Mutating an antibody Fv against a PPC domain-containing protein

The target is a PPC domain-containing protein from Bacillota: MANLYVKKMEGHSGRRLAFRLAYGCDLLEALQGIVEEADVLFGSINFLGAVQKARVGYYLQDEKRFITLDLDEPMEILSGLGNVSLKDGKPFVHAHVTFLDRTGTIRGGHLLPGTIVFAGEVFIEELELPAPPERVDDPVTGLSLWE

The starting Fv, numbered sequentially along each chain, is: VH: QVQLVQSGAEVKKPGSSVKVSCKASGYTASSYMMHWVRQAPGQGLEWIGYIWPLYDWIEYNQKFKDKATITADESTNTAYMELSSLRSEDTAVYYCARWAPDDDYWGQGTLVTVSS VL: DIQMTQSPSTLSASVGDRVTITCSASSSIFDIHWYQQKPGKAPKLLIYTTTNLQSGVPARFSGSGSGTEFTLTISSLQPDDFATYYCHQDFSSIWTFGQGTKVEVK

Backbone model:
């Protein structure tokens, strides 16, 4: 089964952290500040709440670039899923979000700057590794992925 | 302590360019958004854009998209803003700023004067 | 694009006066911030998230409002308070400032 994954990592559970986000903050900036302050090197992130507005990305796989989608309305955060890992020696947040708009339509994408919190509740679960991975450019996908 | 120190005042002729620097100390500048704001003589504050190097993200006010180029150098903890094709209307004090809801830091400002 | 309009543009007042500055947004927003600027200086944050005083800001300053209407109040004006005041929002993906309110000696 050599081709099931590119990288396998095994470690131990570290800290379990919980945060209530500040009203009106940028969601990605807040998550980044949290992981940097707490010095989280590798872990999972989940959150829920509501946003005042959002900006998300969609990756055009054939062009290897993101396009930006502006969702300029209040929405529920039905799920926030992400991870923290090292990029250039610093904690880096990668997150995807799903939203519910006022009409009941589901929207979402890759979390970008410009998503403004109304309410946010966050859990972070560390994975303690002997050698936490670094994100590096992957020429196959054009994305920055774990090495 | 957090500090933002900008390069000195510049006097330029129309049609030339200028590059203003903003050196951060007391924190890792690449982890946070760095904003640029200008203020023409006797006028209010006008946002130019920001850079967030950790995420390779740059945002411009549409008014300045063809005028300003914002960059950063992680090795020197310094952000830059270059203005091209200078005109007399570009005469202003230019500020860099790092802002958070309960914490703000502004550079001292860089006066750019464009005159013939 | 959210536009911020301050009122008044200029205000003449005396030491001890109660001063009120209004900031109106072109569409509903949740919060704004207030800055003080003196000649030749960078802006200084006074109030963040509508009501919270920045560290070191005197208690005579207060903020209020919601939706499209926000207010900065100085309960008893002091000599150090003659300056220009700006409202600021970062709700959209861009920063927007009000045009400023100059508070000057009557």
């Amino acid at each position: 089964m050599a081709n099931l994954y590119v990288k396998k990592m095994e470690g131990h559970s570290g800290r379990r952290l919980a945060f209530r986000l500040a009203y009106g903050c940028d969601l990605l900036e807040a998550l980044q500040g949290i992981v940097e302050e707490a010095d989280v090197l590798f872990g999972s992130i989940n959150f829920l709440g509501a946003v005042q507005k959002a900006r998300v990305g969609y990756y055009l796989q054939d062009e290897k670039r993101f396009i930006t989608l502006d969702l300029d309305e209040p929405m529920e955060i039905l799920s926030g899923l992400g991870n923290v890992s090292l990029k250039d020696g610093k904690p880096f947040v990668h997150a995807h979000v799903t939203f519910l708009d006022r009409t009941g339509t589901i929207r979402g994408g890759h979390l970008l700057p410009g998503t403004i919190v109304f309410a946010g509740e966050v859990f972070i679960e560390e994975l303690e590794l002997p050698a936490p991975p670094e994100r590096v450019d992957d020429p196959v996908t054009g994305l920055s992925l774990w090495e | 302590q957090v500090q933002l120190v900008q390069s000195g005042a510049e006097v330029k002729k129309p049609g030339s360019s200028v590059k203003v620097s903003c050196k951060a100390s007391g924190y890792t500048a690449s982890s946070y958004m760095m904003h640029w704001v200008r203020q023409a003589p006797g006028q209010g504050l006008e946002w130019i854009g920001y850079i967030w190097p950790l995420y390779d993200w740059i945002e411009y006010n549409q008014k300045f998209k063809d005028k300003a180029t914002i960059t950063a150098d992680e090795s020197t903890n310094t952000a830059y803003m270059e203005l091209s094709s200078l005109r007399s209307e570009d005469t202003a004090v230019y500020y860099c700023a790092r802002w958070a809801p309960d914490d703000d830091y502004w550079g001292q400002g860089t006066l750019v004067t464009v005159s013939s | 694009d959210i536009q911020m309009t301050q009122s008044p543009s200029t205000l003449s007042a005396s030491v001890g006066d109660r001063v009120t500055i209004t900031c109106s947004a072109s569409s509903s927003i949740f919060d704004i911030h207030w800055y003080q600027q003196k000649p030749g200086k960078a802006p200084k944050l006074l109030i963040y998230t509508t009501t919270n005083l920045q560290s070191g800001v005197p208690a005579r300053f207060s903020g209020s409002g919601s939706g499209t209407e926000f207010t900065l109040t100085i309960s008893s004006l002091q000599p150090d308070d003659f300056a220009t005041y700006y409202c600021h929002q970062d709700f959209s993906s861009i920063w927007t400032f009000g045009q400023g309110t100059k508070v000057e000696v009557k």

All structures and outcomes here are computed rather than measured, and real binding may differ.

1. After heavy-chain Thr28 to Glu and Ser31 to Tyr, the antibody is predicted to bind far more loosely than the starting design, which remains the reference. Thr28 rests against target Lys90, and Ser31 hydrogen-bonds to Glu36 on a target helix. The mutant cannot be placed reliably, and neither mutation can be blamed alone.

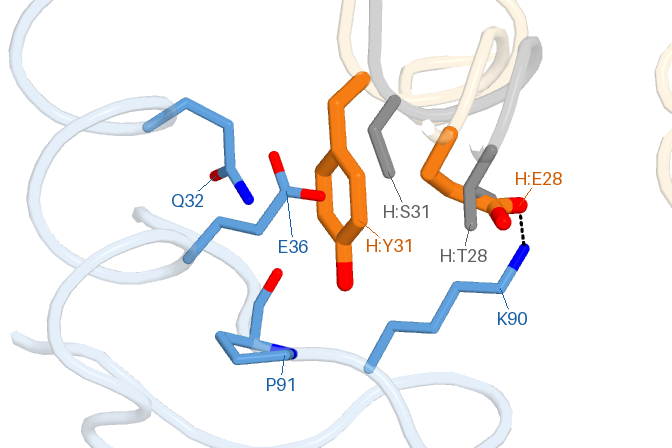
Heavy-chain Thr28 to Glu and Ser31 to Tyr, with old side chains gray, new ones orange, and target Gln32, Glu36, Lys90 and Pro91 blue. These views use one predicted model apiece and draw its polar contacts as dashes; the text counts only contacts that most of the models share.

2. For heavy-chain Tyr55 to Phe, the predicted verdict is strongly unfavorable. This CDR-H2 tyrosine lies against target Leu28, Gln32 and Phe92, hydrogen-bonding to Gln32 and the backbone of Val93. Phe lacks only the hydroxyl, yet no convincing complex forms, which suggests that those hydrogen bonds anchor the loop.

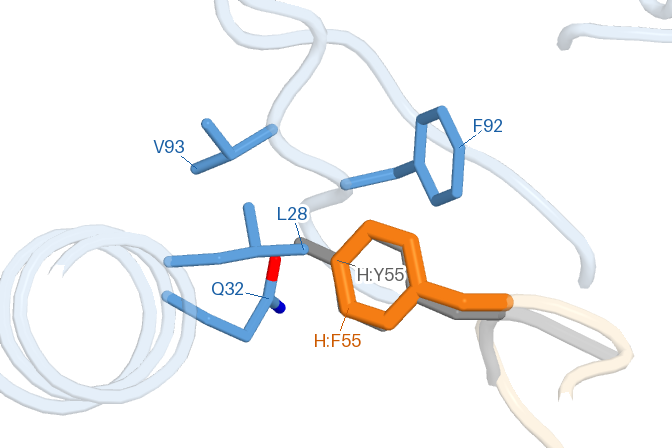
Heavy-chain Tyr55 to Phe, with target Leu28, Gln32, Phe92 and Val93.

3. With light-chain Phe30 to Tyr, Thr49 to Asn and Ser93 to Pro, modelled engagement is greatly reduced. In the reference, Phe30 contacts target Tyr23, Gln52 and Phe118, Thr49 also meets Tyr23, and Ser93 hydrogen-bonds to target Arg55. Proline could distort CDR-L3, but the mutant's placement is too uncertain to identify a cause.

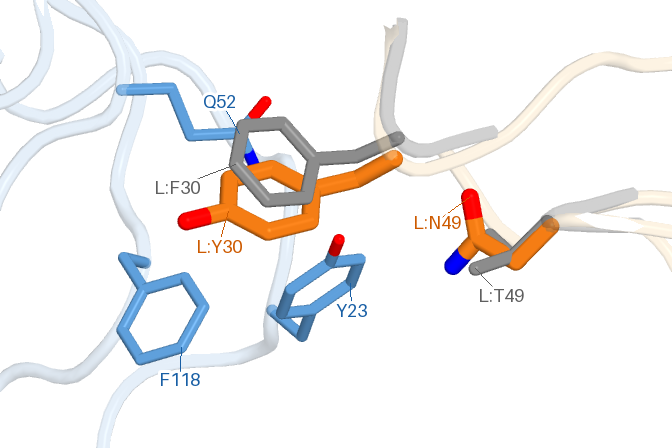
Light-chain Phe30 to Tyr and Thr49 to Asn, laid onto the reference pose beside target Tyr23, Gln52 and Phe118.

4. After heavy-chain Tyr55 to Val, binding is expected to be much weaker. The model finds no dependable binding mode. Valine is hydrophobic but short, so it presumably gives up much of the ring's packing against target Leu28 and Phe92 along with the hydroxyl's hydrogen bonds.

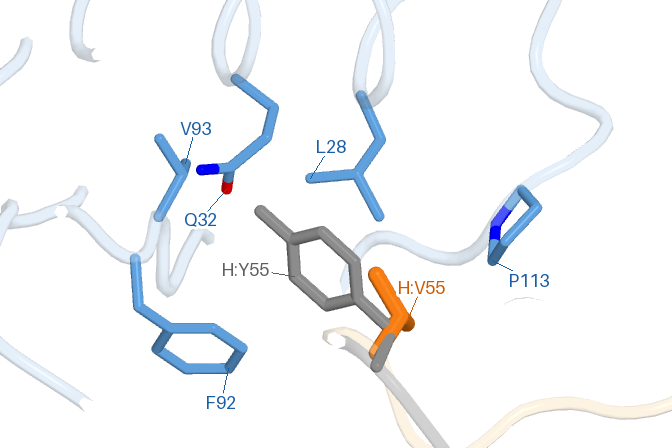
Heavy-chain Tyr55 to Val, with target Leu28, Gln32, Phe92, Val93 and Pro113.

5. For heavy-chain Tyr55 to Phe and Glu59 to Pro, the computed verdict is very unfavorable. The pair removes the tyrosine hydroxyl and the carboxylate that forms a salt bridge with target Arg55, and the docking becomes uncertain. Given round 2, losing the hydroxyl could be enough.

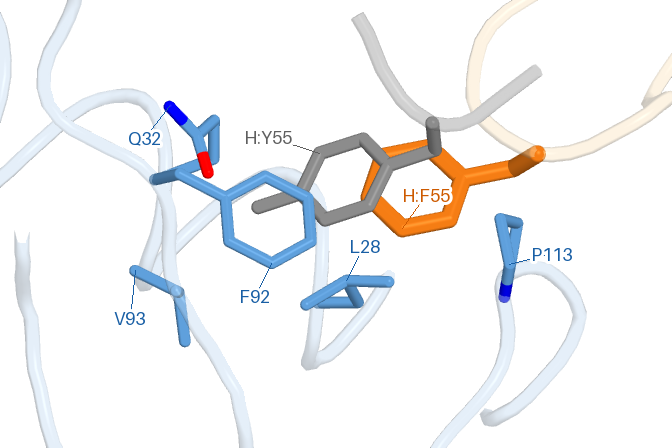
Heavy-chain Tyr55 to Phe, beside target Leu28, Gln32, Phe92, Val93 and Pro113.

6. With heavy-chain Tyr55 to Val and Glu59 to Trp, predicted engagement falls far below the reference. Tryptophan cannot replace the charge facing target Arg55, and its bulk evidently does not make up for the missing tyrosine. There is no trustworthy structure from which to read new contacts.

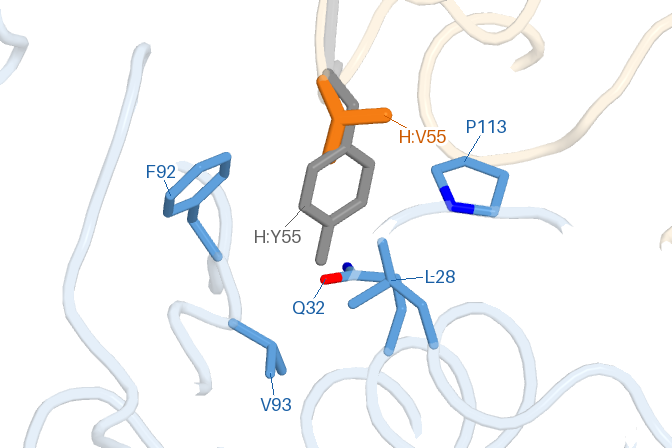
Heavy-chain Tyr55 to Val, superposed on the reference pose with target Leu28, Gln32, Phe92 and Val93.

7. After light-chain Ser93 to Thr, the antibody is predicted to bind more tightly, and this becomes the reference. The hydrogen bond to target Arg55 disappears, and threonine only grazes target Lys53, Arg55 and Asp70, so the local contacts do not explain the gain. Elsewhere, heavy-chain Trp57 picks up target Thr68, while heavy-chain Leu54 trades packing against target Gln32 for Lys87. The Fv may be settling a little differently.

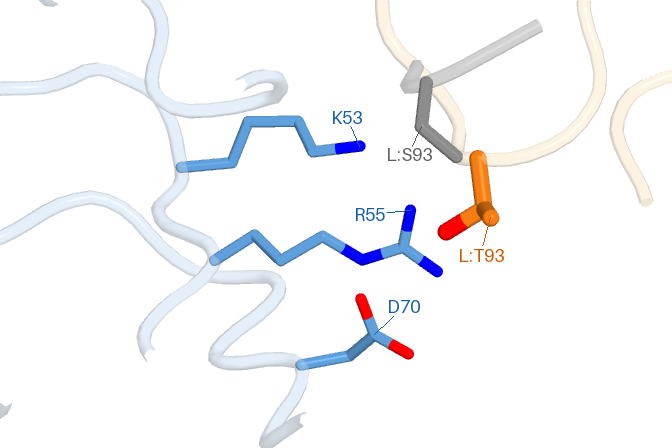
Light-chain Ser93 to Thr, with target Lys53, Arg55 and Asp70.

8. For heavy-chain Met33 to Tyr, the modelled verdict is strongly unfavorable. This CDR-H1 methionine sits against target Glu29 and Pro113. Tyrosine keeps those contacts and adds packing and a hydrogen bond to target Asp26, so contacts alone do not account for the loss. Perhaps a rigid ring fits less comfortably here than a flexible chain.

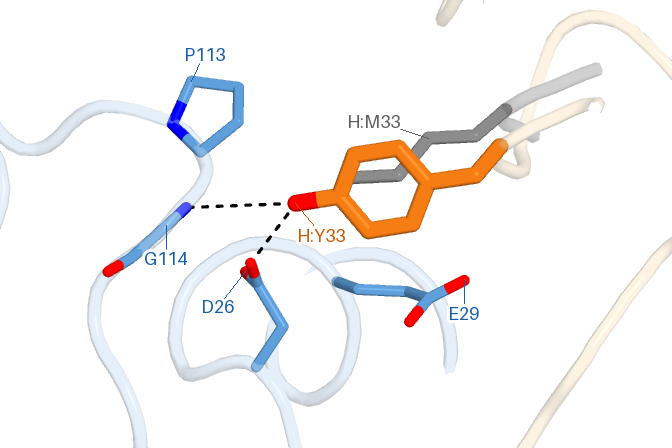
Heavy-chain Met33 to Tyr, with target Asp26, Glu29, Pro113 and Gly114.

9. With heavy-chain Thr28 to Arg and Leu54 to Phe, plus light-chain Phe91 to Tyr, predicted engagement is reduced. Arg28 still lies against target Lys90. Phe54 keeps leucine's contacts and spreads onto target Gln32, Lys90 and Pro91, while Tyr91 adds a hydrogen bond to the backbone of target Gln52. A positive charge beside the lysine may outweigh these additions, though this round does not isolate it.

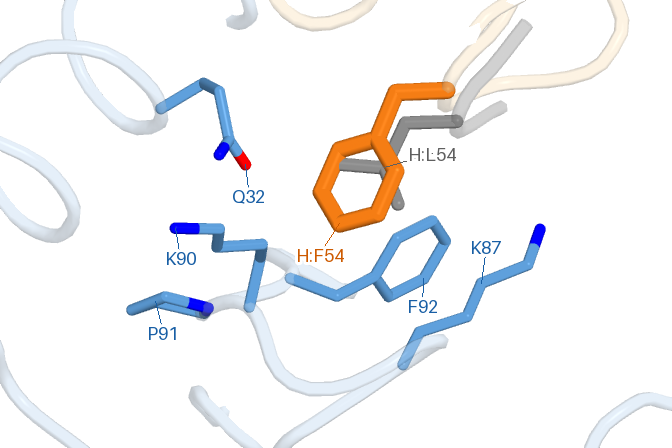
Heavy-chain Leu54 to Phe, with target Gln32, Lys87, Lys90, Pro91 and Phe92.

10. After heavy-chain Trp52 to Ile, with light-chain Phe30 to Ile and Thr93 to Ser, binding is expected to be far looser. Trp52 covers target Leu28, Glu29, Gln32 and Pro113, and Phe30 covers target Tyr23, Gln52 and Phe118. The mutant has no well-defined orientation, plausibly because it sheds aromatic surface on both chains while also undoing round 7.

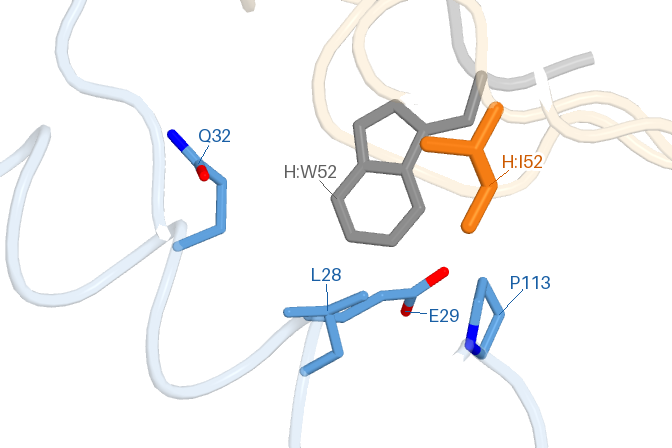
Heavy-chain Trp52 to Ile, with target Leu28, Glu29, Gln32 and Pro113.

11. For heavy-chain Tyr55 to Ser, the predicted verdict is heavily unfavorable. No reliable complex emerges. Serine has a hydroxyl but is probably too short to bring it to target Gln32 and Val93. Taken with Phe and Val, this suggests the site needs both the hydroxyl and the ring that positions it.

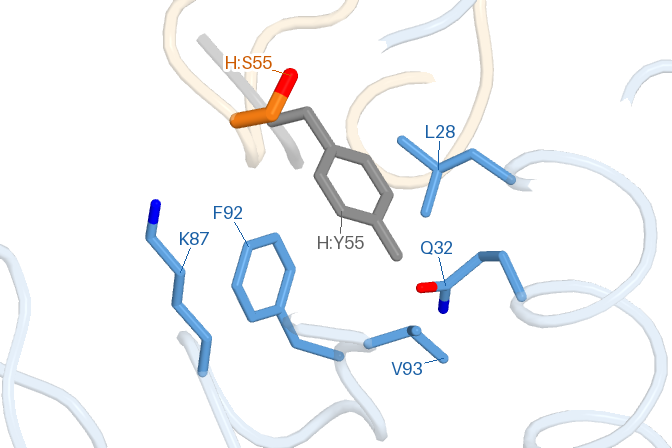
Heavy-chain Tyr55 to Ser, with target Leu28, Gln32, Lys87, Phe92 and Val93.

12. With light-chain Phe30 to Leu and Phe91 to Trp, computed engagement drops below the reference. Leu30 still reaches target Gln52 but loses Tyr23 and Phe118. Trp91 stays against target Gln52 and Lys53 but no longer makes the backbone hydrogen bond to Lys53. Either loss could contribute.

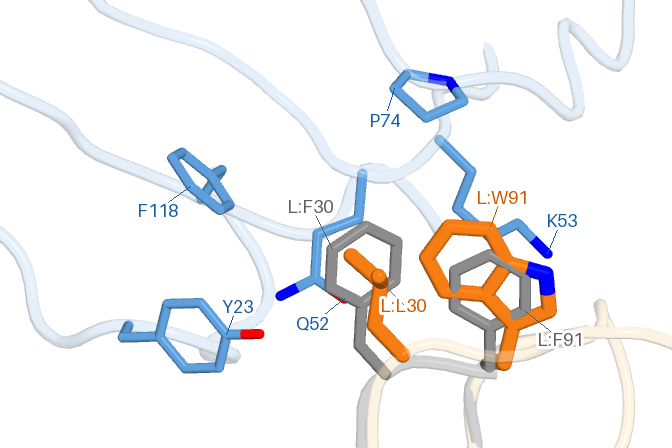
Light-chain Phe30 to Leu and Phe91 to Trp, with target Tyr23, Gln52, Lys53, Pro74 and Phe118.

13. After heavy-chain Thr28 to Asp and Tyr32 to Arg, the antibody is predicted to bind much more tightly, and both mutations enter the reference. Asp28 keeps the packing against target Lys90 and adds a salt bridge, and heavy-chain Leu54 now meets that lysine too. Tyr32 only skims target Glu36, and Arg32 makes similarly light contact with target Glu29 and Glu36. Each new charge faces its opposite, so both may help.

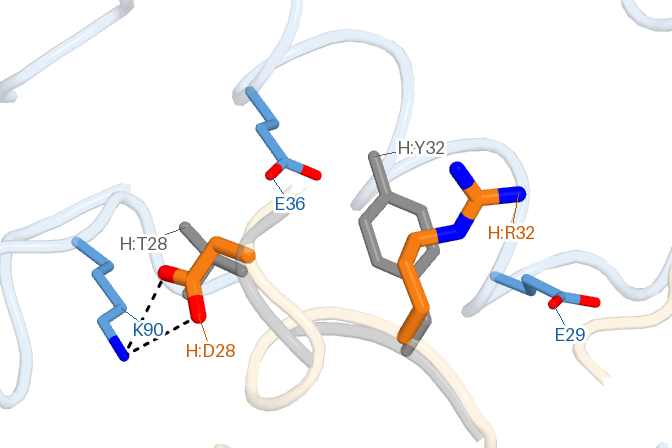
Heavy-chain Thr28 to Asp and Tyr32 to Arg, with target Glu29, Glu36 and Lys90.

14. For heavy-chain Ser30 to Ile and Glu59 to Leu, plus light-chain Asp31 to Phe, the modelled verdict is unfavorable. Ile30 replaces a hydrogen bond to target Lys90 with packing, and Leu59 hardly reaches target Arg55, losing the salt bridge. Phe31 exchanges a hydrogen bond to target Tyr23 for packing against Tyr23, Gly24 and Ile116, while light-chain Thr49 loses that tyrosine. The added hydrophobic contact apparently does not repay the lost polar interactions.

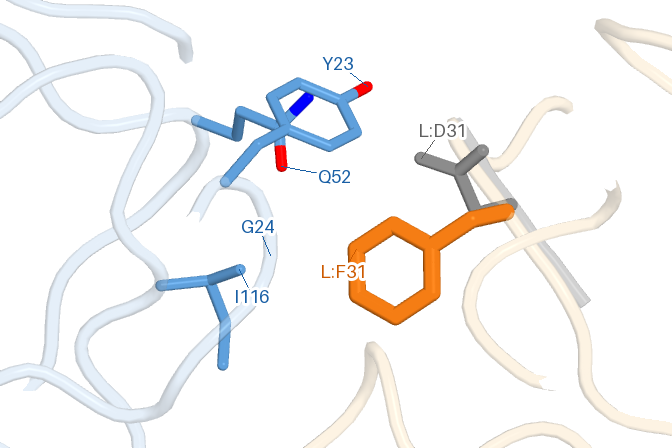
Light-chain Asp31 to Phe, with target Tyr23, Gly24, Gln52 and Ile116.

15. With heavy-chain Trp52 to Phe, Ala100 to Met and Pro101 to Leu, predicted engagement improves, giving a new reference. In CDR-H3, Ala100 and Pro101 scarcely reach the target, whereas Met100 lies along target Cys25, Asp26 and Glu29, and Leu101 covers target Gly24 and Cys25. Phe52 retains target Leu28, Glu29 and Gln32 but loses Pro113. Heavy-chain Ser31 also gains packing against target Gln32, and heavy-chain Met33 gains target Asp26 and a backbone hydrogen bond to Glu29. Better filling by CDR-H3 is a plausible cause, though it is not tested separately.

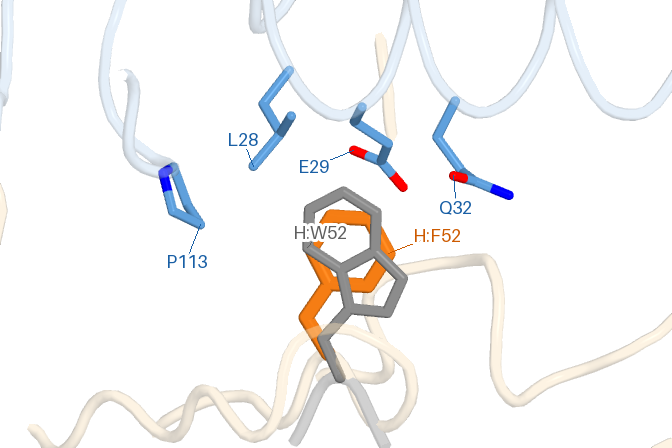
Heavy-chain Trp52 to Phe, with target Leu28, Glu29, Gln32 and Pro113.

16. After heavy-chain Asp28 to Thr and Met100 to Pro, plus light-chain Phe91 to Tyr, binding is expected to be much weaker, so the reference stands. Thr28 turns a like-charge approach to target Glu36 into a hydrogen bond but forfeits the salt bridge to target Lys90. Pro100 makes no lasting contact, and Tyr91 loses packing against target Lys53. Heavy-chain Leu54 and Asp56 also let go of target Lys87, although Leu54 regains target Gln32. The damage may well be shared.

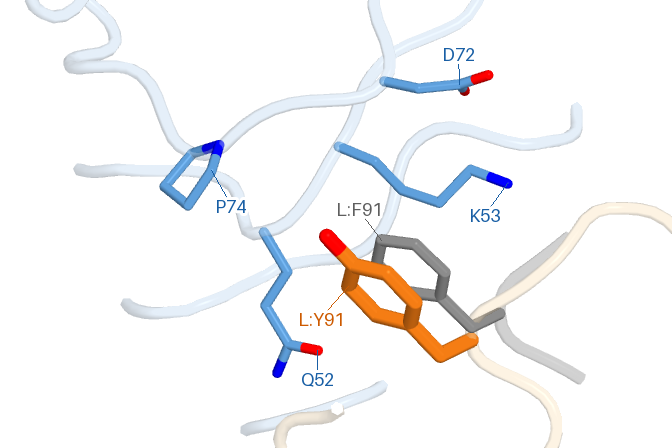
Light-chain Phe91 to Tyr, with target Gln52, Lys53, Asp72 and Pro74.

The best design comes from round 15 and carries heavy-chain Asp28, Arg32, Phe52, Met100 and Leu101 with light-chain Thr93. Its interface is modelled with confidence, and it is predicted to bind far better than the start.

Its sequence is: VH: QVQLVQSGAEVKKPGSSVKVSCKASGYDASSRMMHWVRQAPGQGLEWIGYIFPLYDWIEYNQKFKDKATITADESTNTAYMELSSLRSEDTAVYYCARWMLDDDYWGQGTLVTVSS VL: DIQMTQSPSTLSASVGDRVTITCSASSSIFDIHWYQQKPGKAPKLLIYTTTNLQSGVPARFSGSGSGTEFTLTISSLQPDDFATYYCHQDFSTIWTFGQGTKVEVK

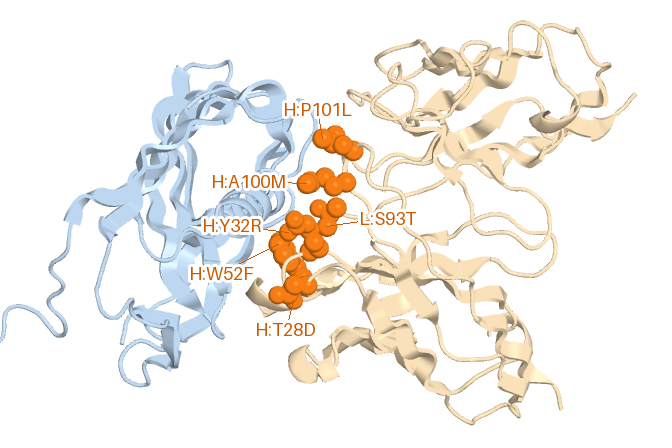
The whole final complex, with the target pale blue, the antibody pale orange and side chains that differ from the start as orange spheres.

Above all, the predictions favor tyrosine at heavy-chain 55, with its ring against target Leu28 and Phe92 and its hydrogen bonds to Gln32 and the Val93 backbone. Around it on the heavy chain, they favor an aromatic residue at 52 and flexible Met33, with Leu54 and Trp57 supplying further packing. Longer hydrophobic side chains at heavy-chain 100 and 101 appear to suit the target loop from Gly24 to Asp26.

They also favor matched charges: heavy-chain Asp28, Asp56 and Glu59 opposite target Lys90, Lys87 and Arg55, and heavy-chain Arg32 beside target Glu29. On the light chain, the preferred set is Phe30 and Phe91 against target Gln52, Asp31 hydrogen-bonded to target Tyr23, and Thr93.

The clearest things to avoid are replacing heavy-chain Tyr55 and putting tyrosine at heavy-chain 33. Combined mutations argue, less directly, against a positive charge beside target Lys90, smaller aliphatic residues at light-chain 30, proline at heavy-chain 100, and trading polar partners for hydrophobic bulk.